User: Which surface of the target does this binder cover? The target is a Hint domain-containing protein from Caulobacter.

Target: MLANGTQIAISATETKSIEDLRAGDTIWAAGLGRDWKAATVQFSSGTGPDSAFQAVQCILDGGRELICVRRQKLLTTRGLLSTENIWPGDKLIQADGQTVQIVALALGTSTRGEHAVATSTRPTSNPEGHLIVAQGVIVADYMLSVGSWSAHQEAPVS

Starting minibinder: LDFRGYELVSVKKRKREVDGKIVTYYSLLFRNKKGEELEVFIGSPKSKPVYFSFDDFTIDPEVEEAIYKIIEKV

Predicted complex (target, then binder):
Amino acid sequence: MLANGTQIAISATETKSIEDLRAGDTIWAAGLGRDWKAATVQFSSGTGPDSAFQAVQCILDGGRELICVRRQKLLTTRGLLSTENIWPGDKLIQADGQTVQIVALALGTSTRGEHAVATSTRPTSNPEGHLIVAQGVIVADYMLSVGSWSAHQEAPVS
Amino acid sequence: LDFRGYELVSVKKRKREVDGKIVTYYSLLFRNKKGEELEVFIGSPKSKPVYFSFDDFTIDPEVEEAIYKIIEKV
Repeated sequence: MLANGTQIAISATETKSIEDLRAGDTIWAAGLGRDWKAATVQFSSGTGPDSAFQAVQCILDGGRELICVRRQKLLTTRGLLSTENIWPGDKLIQADGQTVQIVALALGTSTRGEHAVATSTRPTSNPEGHLIVAQGVIVADYMLSVGSWSAHQEAPVS
Repeated sequence: LDFRGYELVSVKKRKREVDGKIVTYYSLLFRNKKGEELEVFIGSPKSKPVYFSFDDFTIDPEVEEAIYKIIEKV
């Protein structure tokens, strides 16, 4: 889940607010090889505006922000990690493969509302086709974020 | 230090290992009258000022500057 107003890439050059994406819409998706292509939104759900949730605001070098739930998975130089395991000094990976450092994090209550999109209707542990671009950085879509990768007692390869 | 009904409750200097290196960051805990908490984690205070916003809690430049002065002493 990402905050409403989060800009999601729908092509190489265009973005759309996450809450405006609906099932059937185009989204820019890839796997770990950054094989960006047009894909179809298969899942879209959210709280609507003016809804409270427990949020993490990531402040990136250069002042860009990303606001999400604690369990939102972000692609980092240490792997695909839940936001609750990310700290200042960690680096996020941008759509072009360049890194950007997290300079600050804030944990609190947001009233923006939250929204989820995914390229499938079922949870997955496979990142292929489930990485999307939010605020210019690579994140897991909803079905990869809630997938069993870190939540099932399986030992991850790291 | 106070802003938008939040008071600074604690400041902690923290360390973690990143890629074999020790990284220092600061944990600031704020609380309002309703008991709602805002926890802020800030990297080393050596960089230029970073303006950031938390929905209904925009940190004014003066408050941000005061935060950086506090963490310099920790």

Expert: It lies along the target strand running through V103 to L107, pairing with it backbone to backbone. On one side it covers the target's W87 and P88, and on the other Q57, I59 and the loop at T111. All structures and binding outcomes here are computed, not measured.

User: The binder's K69 sits in its helix, with no steady target contact. If we make K69→E, do we lose affinity?

Expert: No, predicted affinity is kept. E69 is also away from the interface, which probably explains the tolerance for reversed charge. The starting design remains the running best.

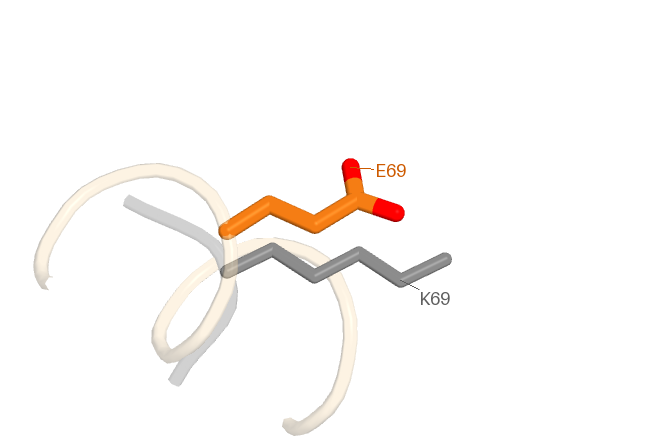
K69→E, with no target residue near enough to draw; close-ups show old side chains gray, new ones orange and target residues blue. Dashes in these pictures mark polar contacts in a single prediction; the discussion ignores those that don't recur across predictions.

User: The binder's V40 grazes the target's L105 and A106, P45 has no steady partner, and the backbone of S53 hydrogen-bonds to the target's Q57. Would you expect V40→L, P45→D and S53→K together to loosen its hold?

Expert: No, the modelled hold tightens, making this the running best. L40 packs against A106, K53 keeps the backbone bond, and D45 stays free. The binder's K48 also gains a salt bridge to the target's D61. Leucine's longer reach may help, but no mutation is isolated.

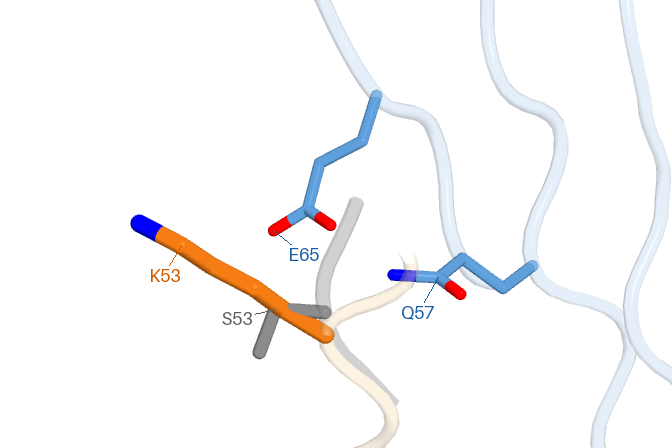
S53→K beside the target's Q57 and E65.

User: The binder's Y25 and F41 rest on the target's W87 and P88, with F41 also on L105 and L107. L38 brushes that strand, and K33 has no partner. What is your best estimate for Y25→F, K33→E, L38→I and F41→Y?

Expert: Binding strengthens, by this estimate, and all four carry forward. Y41 keeps the old contacts, F25 adds the target's V157, and E33 and I38 touch little or nothing. The binder's R14 and K15 now engage V157 and S158. Broader coverage may explain the group's gain.

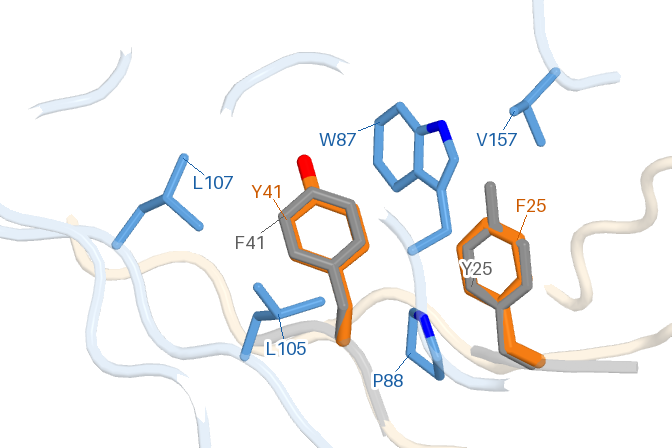
F41→Y and Y25→F with the target's W87, P88, L105, L107 and V157.

User: The binder's K48 pairs with the target's D61, Y51 skims I59, and F52 lies against I59, A104 and A106. Do K48→W, Y51→S and F52→Y cost affinity?

Expert: Yes, predicted affinity falls. W48 trades the salt bridge for packing on V103, S51 has no steady contact, and Y52 meets Q57 and I59 but leaves both alanines. Losing either the charge pair or the nonpolar fit could be responsible.

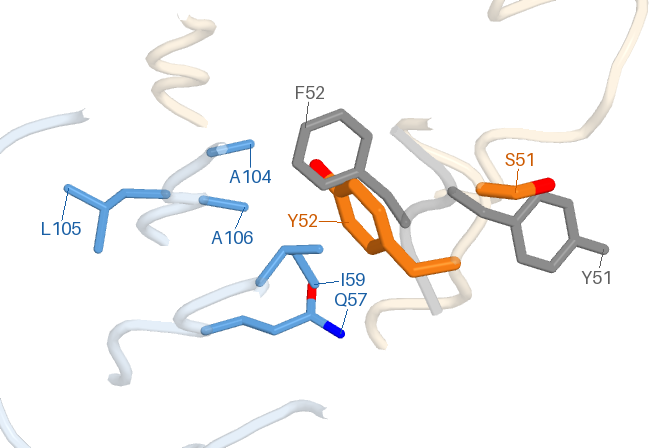
F52→Y and Y51→S near the target's Q57, I59 and A104 to A106.

User: The binder's D55 touches the target's S110 and hydrogen-bonds to the backbone of T111. Would D55→N loosen the hold?

Expert: No, the modelled hold is about the same, and the running best stands. N55 has no steady contact, and the binder's links to the target's V157 and S158 lapse too, suggesting that these peripheral contacts contribute little.

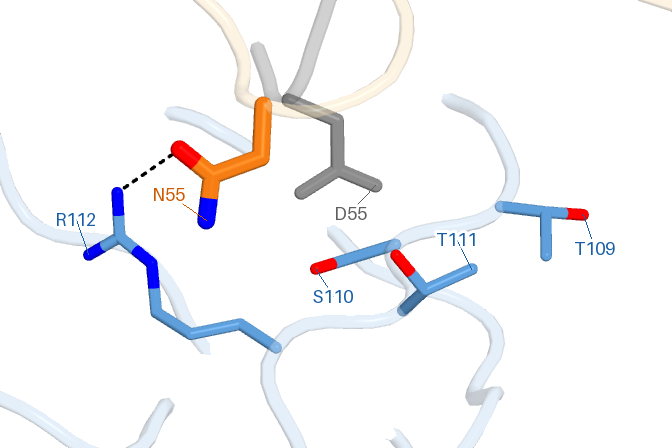
D55→N beside the target's T109 to R112.

User: The binder's F25 and Y41 cover the target's W87 and P88, F25 also reaches V157, and E39 pairs with L107. Do F25→W, E39→I and Y41→L strengthen, weaken or preserve binding?

Expert: They weaken it, by this estimate. The backbone bonds survive and L41 keeps the same partners, but W25 loses V157 and I39 no longer packs on L107. Leucine may cover the patch less well than a flat ring, though three changes leave the cause open.

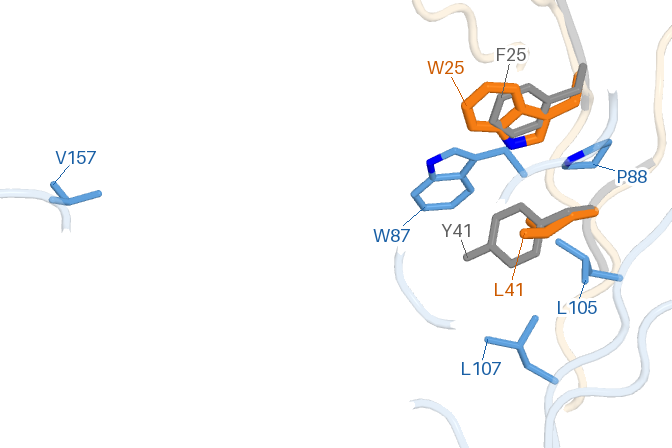
Y41→L and F25→W with the target's W87, P88, L105, L107 and V157.

User: The binder's K53 now only grazes the target's Q57, E65 and R112. If we make K53→T, do we lose affinity?

Expert: No, predicted affinity is kept. T53 hydrogen-bonds to Q57 and E65, perhaps merely replacing bonds to water. With no clear gain, lysine stays.

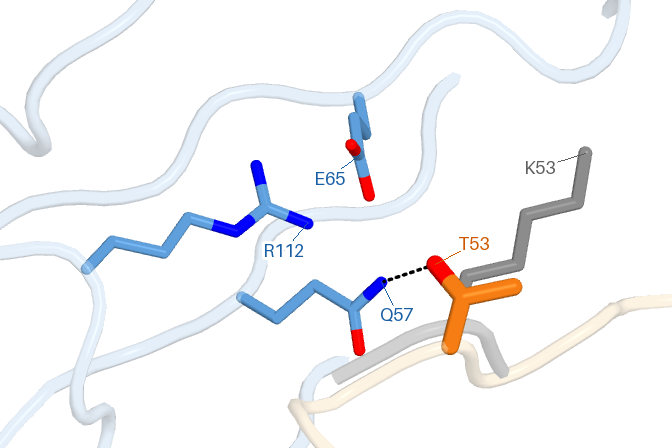
K53→T near the target's Q57, E65 and R112.

User: The binder's K15 makes a backbone bond with the target's S158. Would you expect K15→N to loosen the hold?

Expert: Yes, the modelled hold loosens. That bond goes, as does the salt bridge from the binder's R16 to the target's D90. Asparagine suits strands poorly and may unsettle this one. Since the S158 bond lapsed harmlessly before, the salt bridge is the likelier loss to matter.

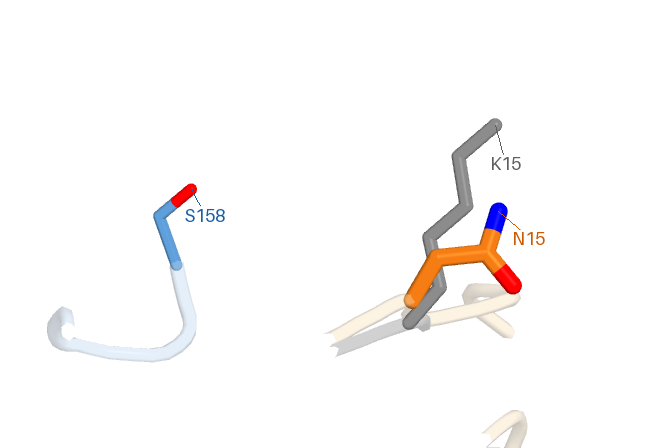
K15→N beside the target's S158.

User: Back to the binder's D55, against the target's S110 and T111. What is your estimate for D55→G?

Expert: Binding is preserved, by this estimate. Glycine gives up both contacts, as asparagine did, so this side chain appears dispensable. The running best keeps D55.

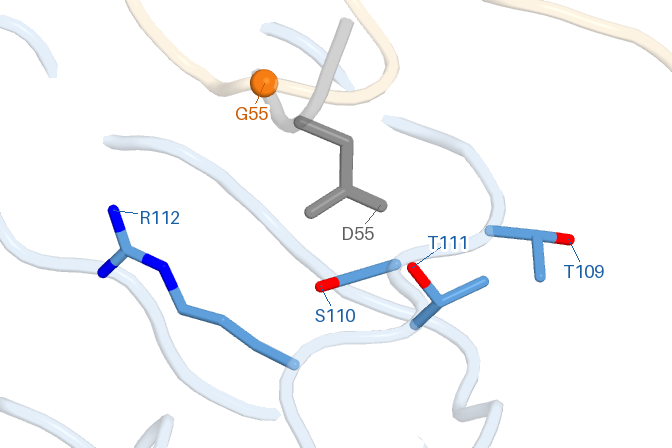
D55→G beside the target's T109 to R112.

User: The binder's G43, just past its pairing strand, makes only a backbone bond with the target's V103. Does G43→I cost affinity?

Expert: No, predicted affinity rises, giving a new running best. I43 keeps the bond and packs against the target's P88, while the binder's I42 and V50 settle on A104 and V103. The branched side chain probably covers bare nonpolar surface and stiffens the end of the strand.

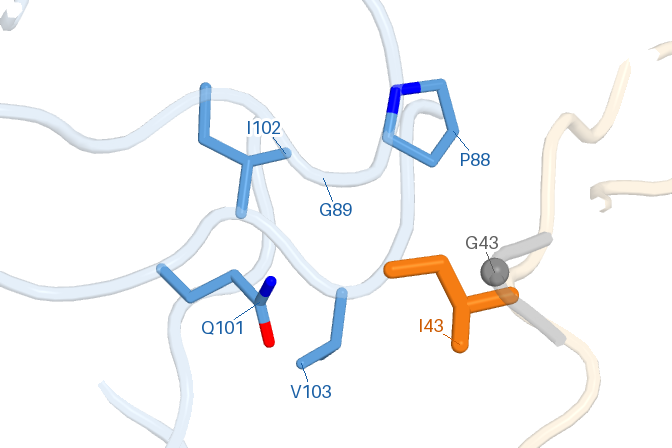
G43→I with the target's P88, G89 and Q101 to V103.

User: The binder's E39, Y41 and I43 bond to the target's backbone at L107, L105 and V103, and the last two share P88. Would E39→D, Y41→F and I43→L loosen the hold?

Expert: Yes, it loosens in the prediction. All three bonds persist, F41 keeps its partners, and L43 even adds G89, Q101 and V103, although the binder's V50 leaves V103. The contacts hardly explain this; aspartate's poor fit to strands is one possibility.

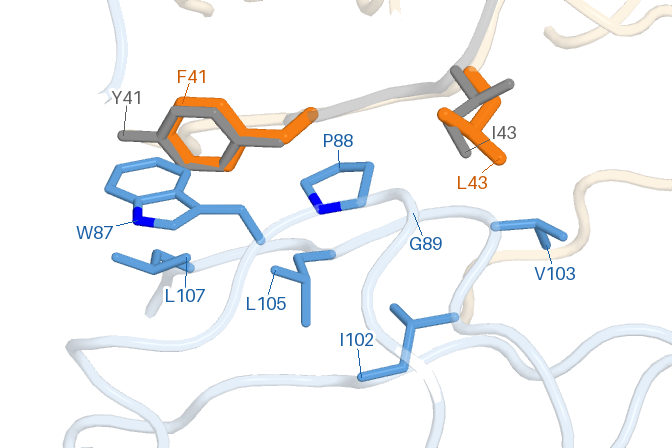
Y41→F and I43→L near the target's W87 to G89, V103, L105 and L107.

User: The binder's D60 is in a loop with no steady target contact. Does D60→N strengthen, weaken or preserve binding?

Expert: It weakens it, by this estimate. N60 has no partner either, but the binder's K48 and V50 slip off the target's V103 as other contacts form. Any effect is presumably indirect, through the binder's shape or charge.

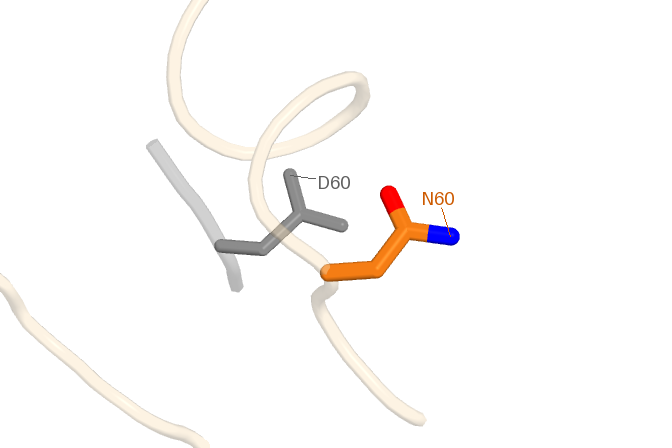
D60→N, with no target residue near enough to draw.

User: The binder's R16 lies on the target's W87 and pairs with D90, but is close to the positive R78. If we make R16→Q, do we lose affinity?

Expert: Yes, predicted affinity falls. Q16 keeps W87, touches P156 and hydrogen-bonds to the backbone of P88, but cannot form the salt bridge. Pairing with D90 seems to outweigh any repulsion from R78.

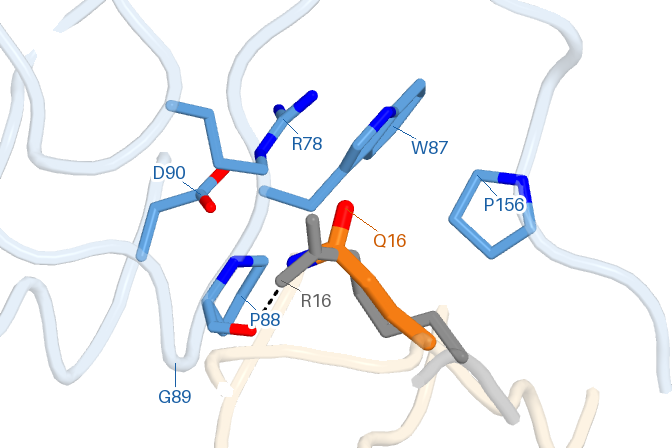
R16→Q among the target's R78, W87 to D90 and P156.

User: The binder's V18 touches the target's G89, V50 rests on V103 and A104, and I38 and L40 skim the strand around A106. Would V18→N, I38→W, L40→F and V50→M loosen the hold?

Expert: Yes, the modelled hold loosens sharply. N18 hydrogen-bonds to G89 and D90, and both new rings reach A106, but M50 has no steady contact. The extra bulk may disturb how the binder sits, though no single mutation can be blamed.

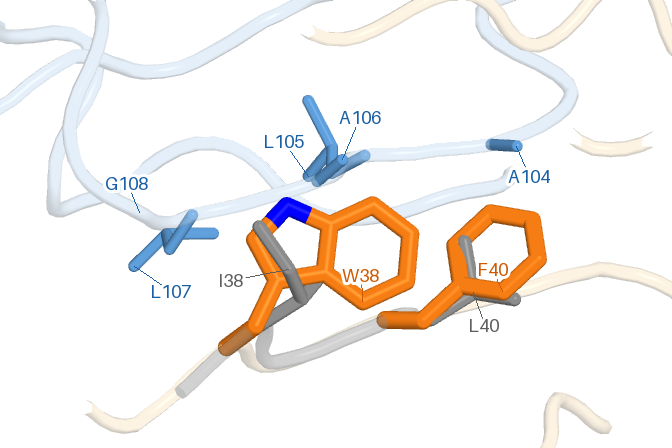
I38→W and L40→F along the target's A104 to G108.

User: The binder's F52 lies against the target's I59 and A106. What is your estimate for F52→L?

Expert: Binding weakens, by this estimate. L52 holds neither partner, so leucine probably lacks the reach to span them. Tyrosine also lost A106 in an earlier mutant, which suggests that phenylalanine fits particularly well.

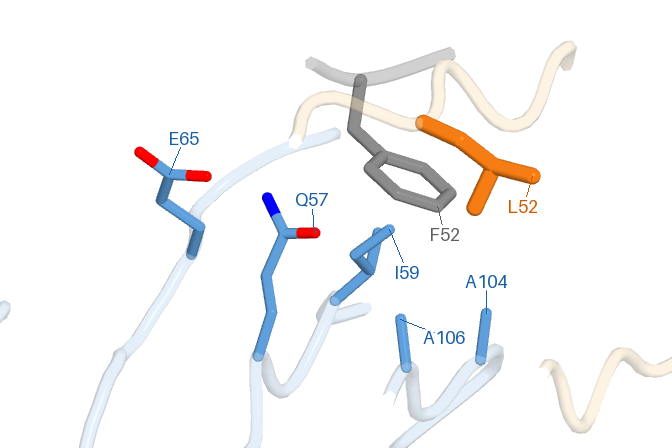
F52→L near the target's Q57, I59, E65, A104 and A106.

User: The binder's F25 covers the target's W87 and P88, I42 touches A104, and F54 spans A55, Q57 and A106 to T109. Do F25→N, I42→L and F54→I cost affinity?

Expert: Yes, predicted affinity falls steeply. N25 swaps its packing for a hydrogen bond to the backbone of P88, I54 loses A55, and L42 keeps A104. Removing two rings plausibly uncovers nonpolar surface, but their shares cannot be separated.

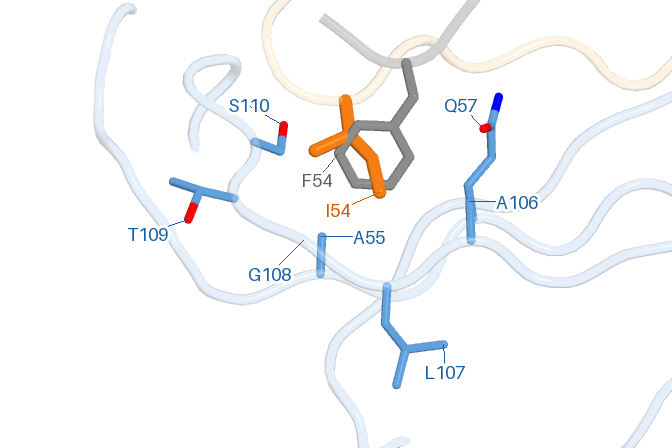
F54→I against the target's A55, Q57 and A106 to S110.

User: The binder's own I59, in its last strand, has no steady target contact. Would I59→V loosen the hold?

Expert: No, the modelled hold tightens, and this becomes the running best. V59 is also off the interface, but the binder's L40 regains its packing on the target's A106. A small internal adjustment could be responsible, though the contacts say little.

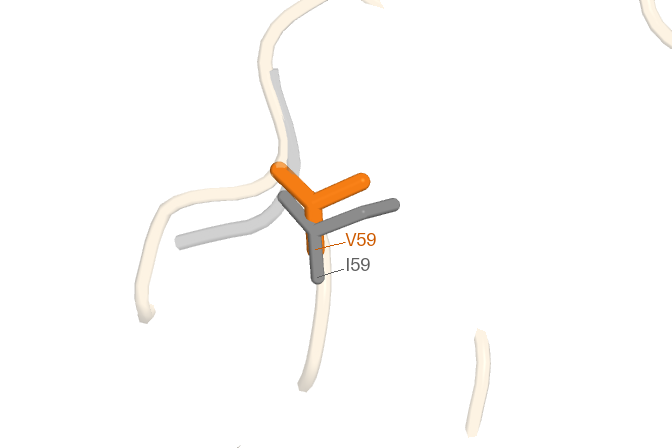
The binder's I59→V, with no target residue near enough to draw.

User: The binder's K13 grazes the target's S158, R14 touches V157, and D55 hydrogen-bonds to T111. Do K13→R, R14→P and D55→K strengthen, weaken or preserve binding?

Expert: They weaken it greatly, by this estimate. R13 and P14 have no steady contact, and K55 only brushes the target's R112. Simply losing D55 was tolerated, so likelier causes are proline disrupting the strand or lysine meeting a like charge.

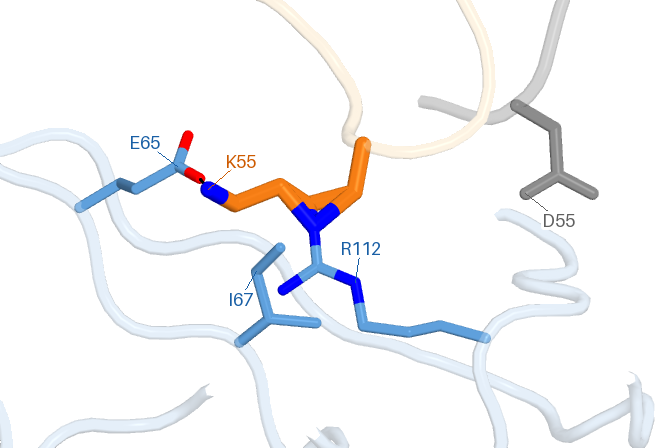
D55→K near the target's E65, I67 and R112, with the old binder overlaid on the new pose.

User: The binder's F57, also in the last strand, has no steady target contact. If we make F57→M, do we lose affinity?

Expert: Yes, predicted affinity drops heavily. M57 has no partner either, yet the binder's K48 loses the target's Q101 and V103, and V50 also leaves V103. The ring may support the fold that positions that loop.

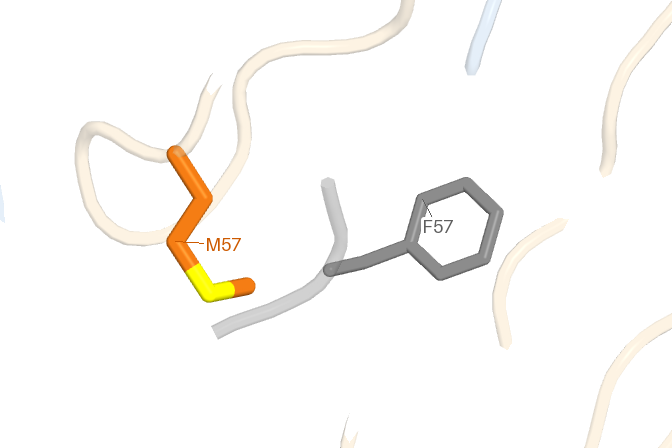
F57→M, with the old binder overlaid on the new pose and no target residue near enough to draw.

User: Which design comes out best overall?

Expert: The one carrying Y25→F, K33→E, L38→I, V40→L, F41→Y, G43→I, P45→D, S53→K and I59→V. It is predicted to bind far better than the start, with a confidently modelled interface.

Final sequence: LDFRGYELVSVKKRKREVDGKIVTFYSLLFRNEKGEEIELYIISDKSKPVYFKFDDFTVDPEVEEAIYKIIEKV

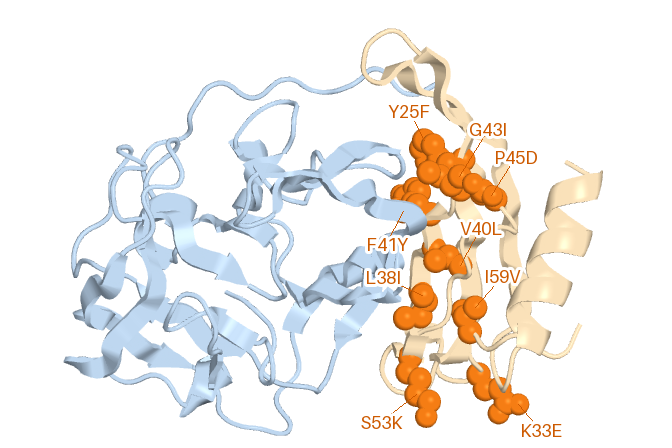
The final complex, target pale blue and binder pale orange, with side chains that differ from the start as orange spheres.

User: So what does this target want from a binder?

Expert: The predictions favor a strand pairing with the target's V103, L105 and L107 through binder positions 39, 41 and 43, flanked by nonpolar packing. Single mutations support isoleucine at 43 against P88, phenylalanine at 52 across I59 and A106, and arginine at 16 paired with D90. Grouped mutations suggest keeping rings at 25 and 41 over W87 and P88, a ring at 54, and lysine at 48 near D61. Binder positions 53, 55 and 69 tolerate the single changes tried.

The predictions also favor keeping the binder's K15, F57, V59 and D60, whose effects seem indirect. They argue against trading packing for hydrogen bonds and, less certainly, against bulky residues at 38 and 40, proline at 14 or a positive charge at 55.